The target is a putative pre-16S rRNA nuclease from the Microgenomates group, or possibly one domain of it. Its binding site is mostly helical, with contributions from strands and loops, and mixes nonpolar patches with charged side chains.

Target sequence: MKVLGIDYGRAKVGLAIGVGSFAEPYDVIRYTDTNSLIEKIGEIVKVEKVEKIVIGLSENEIGEATKKFAEALHSSLSPLPFEFFDETLTSQDAQKLSREAGMSRKKARGMEDAFAASIMLQNYLDSN

Starting binder, a helical protein of 94 residues: SKYFRVLMRVFKSVYKEVVEEFEKREEVSLDDVLKEGARLIEEFLKENSVSDLLGDDNVDEDEEDYVRYLVHLYVLGRLDFWYKQLMEKRRKAQ

In silico complex, binder last:
């Protein structure tokens, strides 16, 4: 089963693809318009032959926006299966230690959100 | 991604060791788990440079720092989830 993992954010989303029991980072999409974002995800679903979407749902303030996004995406991609995975992707403690480890670096790469999505999706696969 | 393969090399070396150290303890804090994880990551990277892991002699400081950041992000994120699962399991056992 090929699964698309989505880590939704207000200005960008991280994507990961899982095949069997293993998740890998896929891409980061920057967006200003939700319909454009949905169209881009629809194309990825088609090209990659995605069979299910898993959307990370955290307890933070973005959770309501994530639910609204997921509803719109699900309506657009019906009958593709959707599932929420109810977890905080990475605690603030883990994020702080990670930033401290790379304190002297310059952030020029932009793939962090795709790796966050891969962690979420891997945890989903490991739990199911 | 060549970076993801590096992350997996470090993950396989570190994750099980941290889990085995802490899972048998009566009291486990997230702070201690993450700090031990970070310590073991640094130990691994001192013995296996980012350049060697990527197979590239021309890795500059910016790329090395970015990979170091991603390694911590991935490994500590996986340990963070393990800790949450451990605490949920212990809560149910009460």
């Amino acid at each position: 089963m090929k699964v698309l993992g989505i880590d939704y954010g207000r200005a960008k989303v991280g994507l990961a693809i899982g095949v069997g029991s293993f998740a890998e980072p896929y891409d980061v999409i920057r967006y200003t318009d939700t319909n454009s974002l949905i169209e881009k995800i629809g194309e990825i679903v088609k090209v990659e032959k995605v069979e299910k979407i898993v959307i990370g749902l955290s307890e933070n303030e973005i959770g309501e926006a994530t639910k609204k996004f997921a509803e719109a995406l699900h309506s657009s991609l019906s009958p593709l299966p959707f599932e929420f995975f109810d977890e905080t992707l990475t605690s603030q403690d883990a994020q702080k230690l990670s930033r401290e480890a790379g304190m002297s670096r310059k952030k020029a790469r932009g793939m962090e959100d795709a790796f966050a999505a891969s962690i979420m999706l891997q945890n989903y696969l490991d739990s199911n | 991604s060549k970076y993801f393969r590096v992350l997996m090399r470090v993950f396989k070396s570190v994750y099980k060791e941290v889990v085995e150290e802490f899972e048998k303890r009566e009291e486990v804090s997230l702070d201690d788990v993450l700090k031990e994880g970070a310590r073991l990551i640094e130990e691994f990277l001192k013995e296996n440079s980012v350049s060697d892991l990527l197979g590239d002699d021309n890795v500059d400081e910016d790329e090395e720092d970015y990979v170091r950041y991603l390694v911590h992000l991935y490994v500590l994120g996986r340990l963070d989830f393990w800790y949450k699962q451990l605490m949920e399991k212990r809560r149910k056992a009460q």

Every structure here is predicted, and each verdict on binding is computed from those models rather than measured. Each candidate is made from the parent, the best design so far, which stays in place unless a replacement is named. Residues belong to the binder unless marked as the target's.

Consider E to K at position 64, which has no lasting target contact. Does it raise, lower, or preserve binding? The prediction is that it preserves it. K64 also makes no lasting contact, which probably explains why the charge reversal is tolerated.

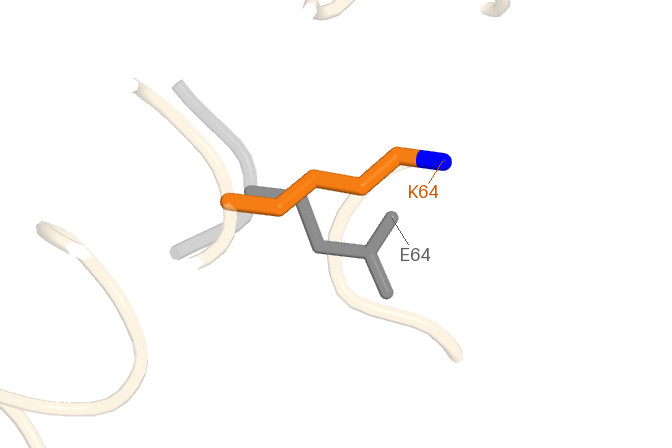
E to K at position 64, with the old side chain gray and the new orange; target residues, blue in close-ups, are too distant to appear. Only one of the repeated predictions is pictured each time, with dashes for its possible hydrogen bonds; the discussion ignores those that don't recur across predictions.

What do D to W at position 62, D to Y at 65, Y to D at 69 and R to T at 78 do to binding? Along helix 4, D62 meets target K106, D65 grazes target G102, Y69 rests on target S98, R99 and E112, and R78 forms a salt bridge with target D126. The changes greatly impair predicted binding. No reliable pose emerges; losing the ring and the salt bridge may contribute.

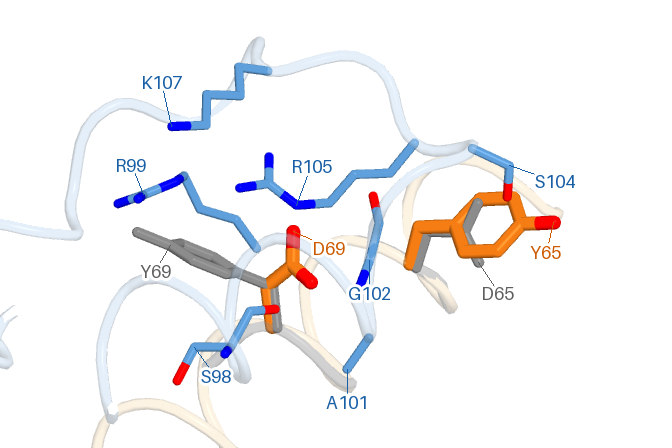
Y to D at 69 and D to Y at 65, overlaid on the parent's pose near target S98, R99 and G102.

Is a candidate with F to R at position 4, D to E at 62, D to L at 65 and R to Y at 78 a weaker or stronger partner? F4, in helix 1, nestles among target F22, E24, P25 and F115. Much weaker, the prediction suggests. The binder's placement is uncertain, but arginine plausibly suits that largely nonpolar patch poorly, and tyrosine cannot keep R78's salt bridge.

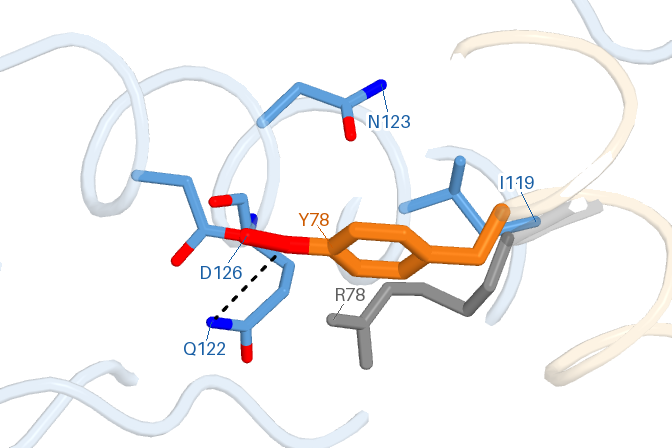
R to Y at 78, beside target I119, Q122, N123 and D126.

With L to S at position 70, R to L at 78, D to Q at 80 and F to Y at 81, does a candidate retain, exceed, or fall short of the parent's binding? L70 touches target F115, D80 hydrogen-bonds to target S91, and F81 lies against target F85 and N123. It is predicted to fall short. With no dependable pose and several helix 4 contacts altered together, the cause cannot be singled out.

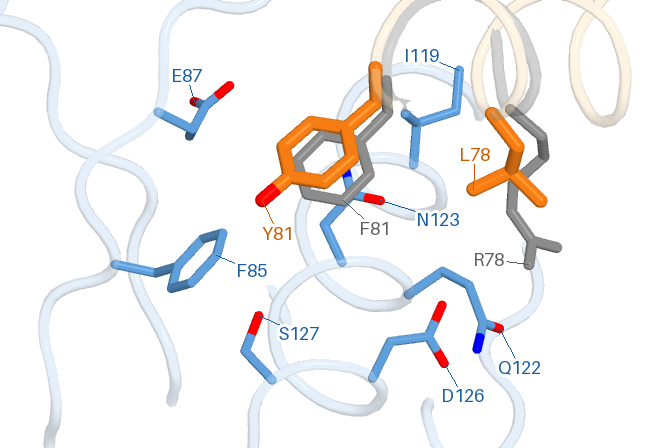
F to Y at 81 and R to L at 78, near target F85, N123 and D126.

Does F to V at position 4, replacing the ring against target P25 and F115, give a stronger binder? No, a weaker one is predicted, and its pose is unresolved. This change stands alone, suggesting that the patch needs more nonpolar surface than valine offers.

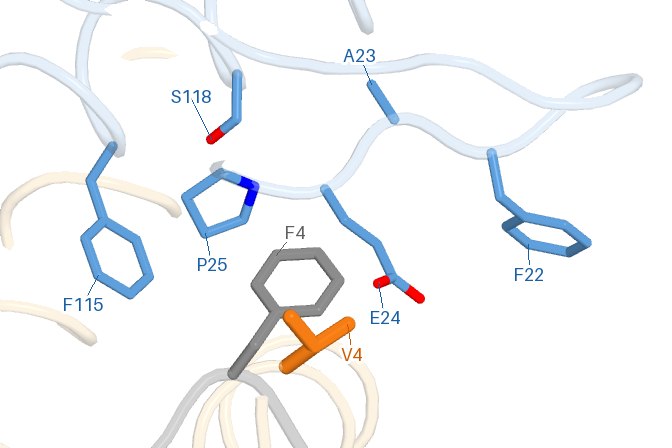
F to V at 4, near target F22, P25 and F115.

If the parent acquires Y to V at position 66 and L to R at 73, which way does binding move? Y66 touches target R109 and hydrogen-bonds to target M111 and E112; L73's backbone bonds to target S98. Probably nowhere: predicted binding stays flat. V66 meets target K107 and A108, while R73 keeps the backbone bond and reaches target Q95 and I119. These contacts, with a new salt bridge from D62 to target K107, may offset the lost bonds.

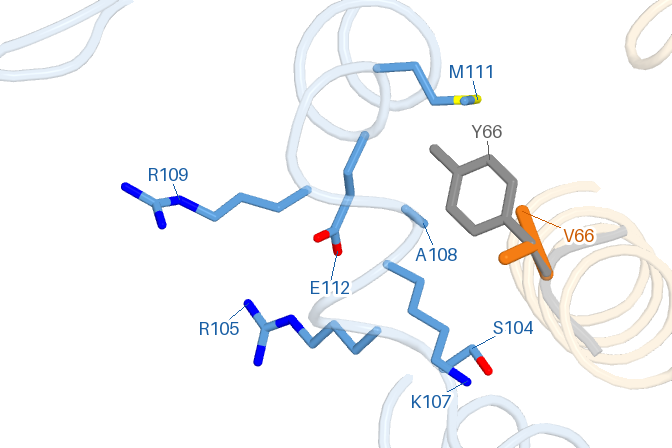
Y to V at 66, near target K107, A108, R109 and E112.

Consider E to L at position 42, D to E at 62, E to Q at 63 and R to F at 68. E42 and R68 only brush target A101, while D62 and E63 meet target K106 and R109, respectively. Is binding raised, lowered, or preserved? Lowered, by prediction. No trustworthy pose shows why, though removing negative charge beside a basic target loop may matter.

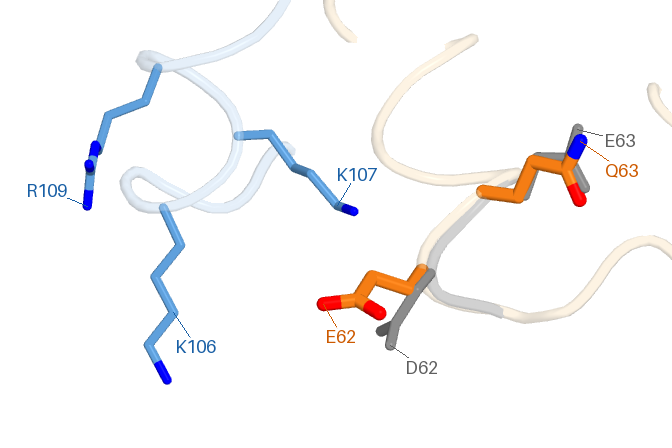
D to E at 62 and E to Q at 63, with target K106, K107 and R109.

What do L to E at position 73, beside target S98, and F to V at 81, against target F85, do to binding? They sharply impair predicted binding, leaving the pose in doubt. An acid near target E112 could be unfavorable, as could the loss of aromatic packing at 81.

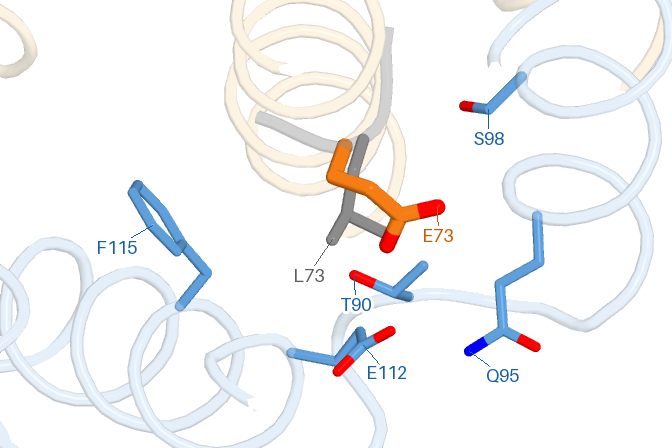
L to E at 73, near target Q95, S98 and E112.

Does L to V at position 7, where helix 1 leans on target F115, make a weaker or stronger partner? Much stronger, it appears from the prediction, and this becomes the parent. V7 still touches target F115, and D62 gains contact with target K107. The shorter side chain may let the helix settle better, but the contacts hardly explain so large a gain.

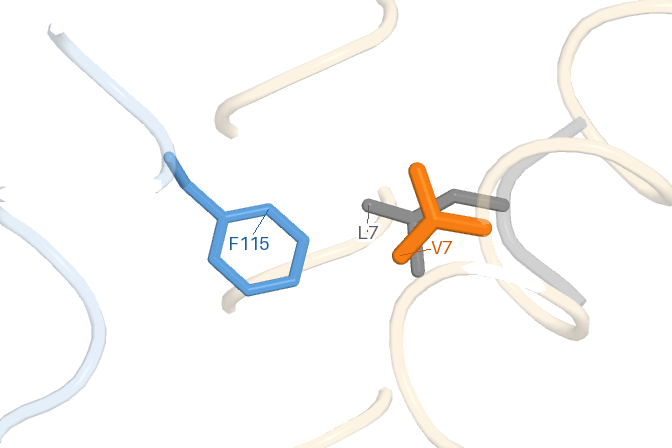
L to V at 7, beside target F115.

With V to L at position 7, on target F115, and D to E at 80, hydrogen-bonded to target S91, does a candidate retain, exceed, or fall short of the parent's binding? It is predicted to fall far short. E80 still bonds to target S91 and touches target T90, while K84 loses a bond to the backbone of target L89. Undoing the favorable valine probably accounts for much of the drop.

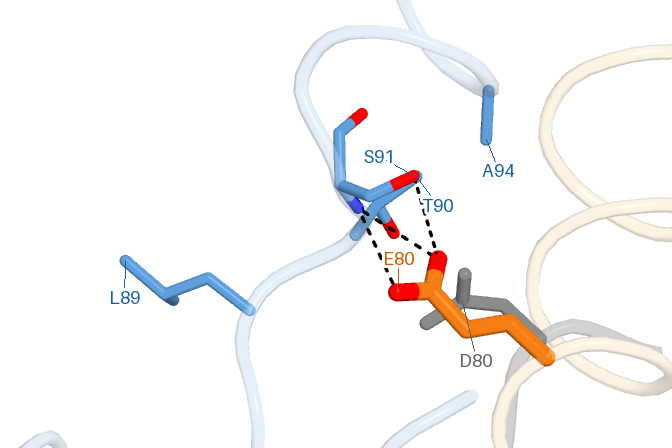
D to E at 80, near target L89, T90 and S91.

Do D to E at position 65, against target G102, and Q to M at 85, skimming target S127, give a stronger binder? No, predicted binding is equivalent. E65 keeps the same charge and contact, and M85 finds no lasting partner, so the interface seems little altered.

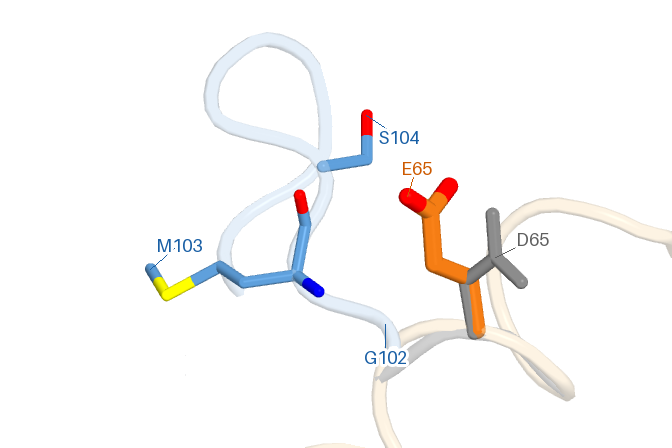
D to E at 65, beside target G102, M103 and S104.

Suppose the parent acquires F to Y at position 4, L to N at 30, Y to I at 66 and R to T at 78. L30 only grazes target S91, whereas F4, Y66 and R78 engage target F115, E112 and D126, respectively. Which way does binding move? Steeply downward, by prediction, with no settled pose. Disturbing several separate contact patches at once is the likely cost.

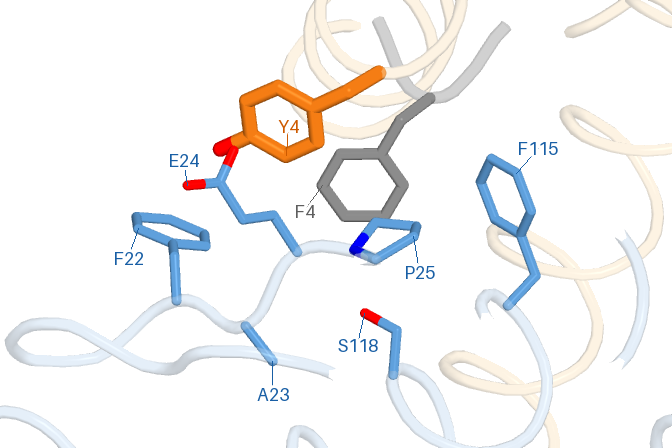
F to Y at 4, near target E24, P25 and F115.

Consider L to M at position 34, where helix 2 meets target D93 and A94, and D to P at 57, a loop position without steady target contact. Is binding raised, lowered, or preserved? Predicted binding is raised, and both changes carry forward. M34 now lies against target L97, although D80 loses its bond to target S91. Flexible methionine may fit better, or proline may stiffen the loop.

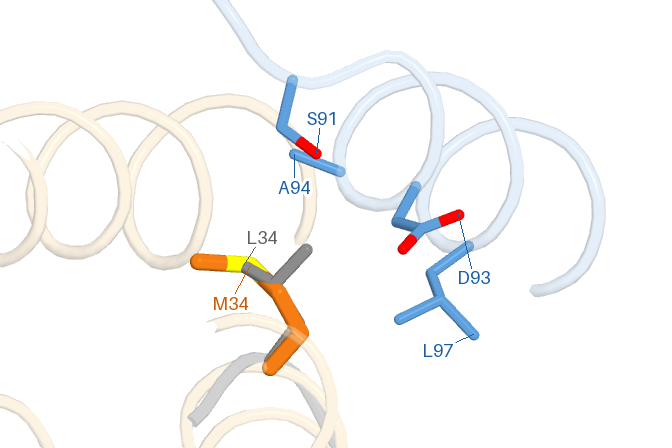
L to M at 34, near target D93, A94 and L97.

What do I to V at position 41, D to E at 52, D to I at 80 and Q to K at 85 do to binding? Only D80 has a firm contact, with target T90. They enhance predicted binding, giving a new parent. I80 fits against target L89, T90 and A94, while the other three stay out of steady contact. Nearby, K84 bonds to the backbone of target T88, and H72 and L73 lose their bonds to target S98. Nonpolar packing at 80 is a plausible cause, though it is not tested alone.

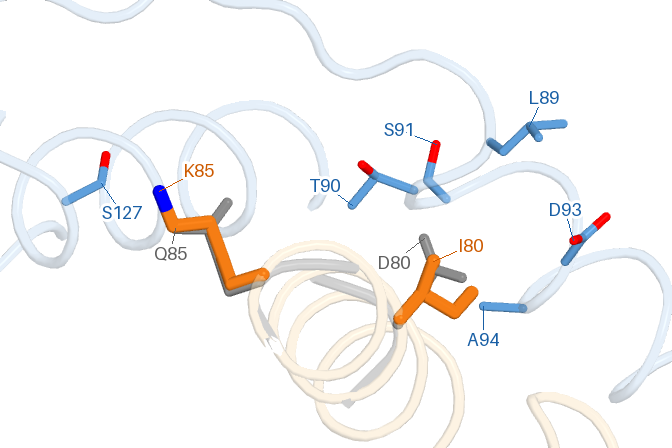
D to I at 80 and Q to K at 85, with target L89, T90, A94 and S127.

Is a candidate with Y to F at position 3, F to Y at 4, M to L at 34 and Y to L at 66 a weaker or stronger partner? The old residues touch target M111, F115, L97 and E112, respectively. Weaker, the prediction suggests. F3 keeps its contact and Y4 adds a bond to the backbone of target A23, but L34 scarcely reaches target L97, and L66 trades hydrogen bonds for packing on target A108 and M111. Those losses may outweigh the gains.

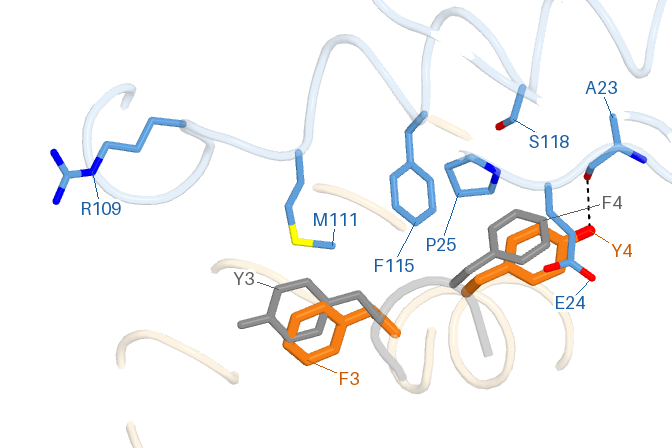
F to Y at 4 and Y to F at 3, near target A23, M111 and F115.

With Y to L at position 69, where the ring rests on target S98, does a candidate retain, exceed, or fall short of the parent's binding? Its computed binding falls short. L69 meets target M103 instead and the binder shifts, parting Y3 from target M111 and breaking Y66's bond to the backbone of target E112. The tyrosine may help hold the binder in position.

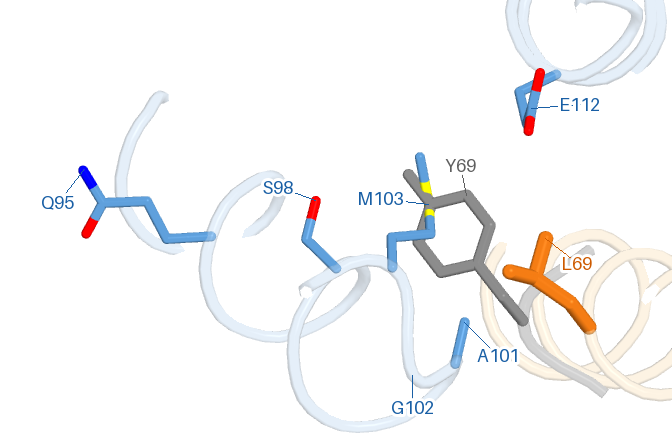
Y to L at 69, near target S98, M103 and E112.

The best design overall is the parent carrying V7, M34, V41, E52, P57, I80 and K85. Its interface is modelled with confidence, and it is predicted to bind far better than the starting binder.

Its sequence: SKYFRVVMRVFKSVYKEVVEEFEKREEVSLDDVMKEGARLVEEFLKENSVSELLGDPNVDEDEEDYVRYLVHLYVLGRLIFWYKKLMEKRRKAQ

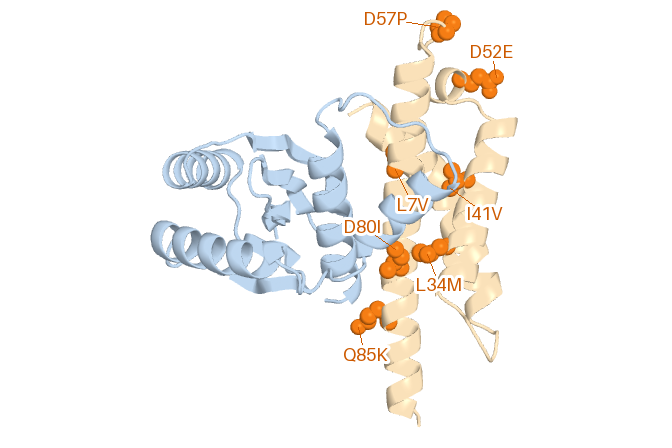
The final complex, with the target pale blue, the binder pale orange and the changed side chains as orange spheres.

The predictions favor closely fitted nonpolar side chains around target F115: phenylalanine at position 4 and the smaller valine at 7. They also favor tyrosine at 69, against target S98. These preferences rest on single changes. Methionine at 34, reaching target L97, and isoleucine at 80, against target L89 and A94, are supported only in combination with other changes.

Helix 4 carries most of the modelled interface. The favored design keeps acids at 63 and 65 facing target R109 and K106, Y66 hydrogen-bonded to target E112, nonpolar L70 and L73, R78 paired with target D126, and F81 on target F85. The predictions argue against shrinking the rings at 4 and 69 or restoring leucine at 7. Replacing R78 also looks risky: every candidate that does so fares worse, although each carries other changes too.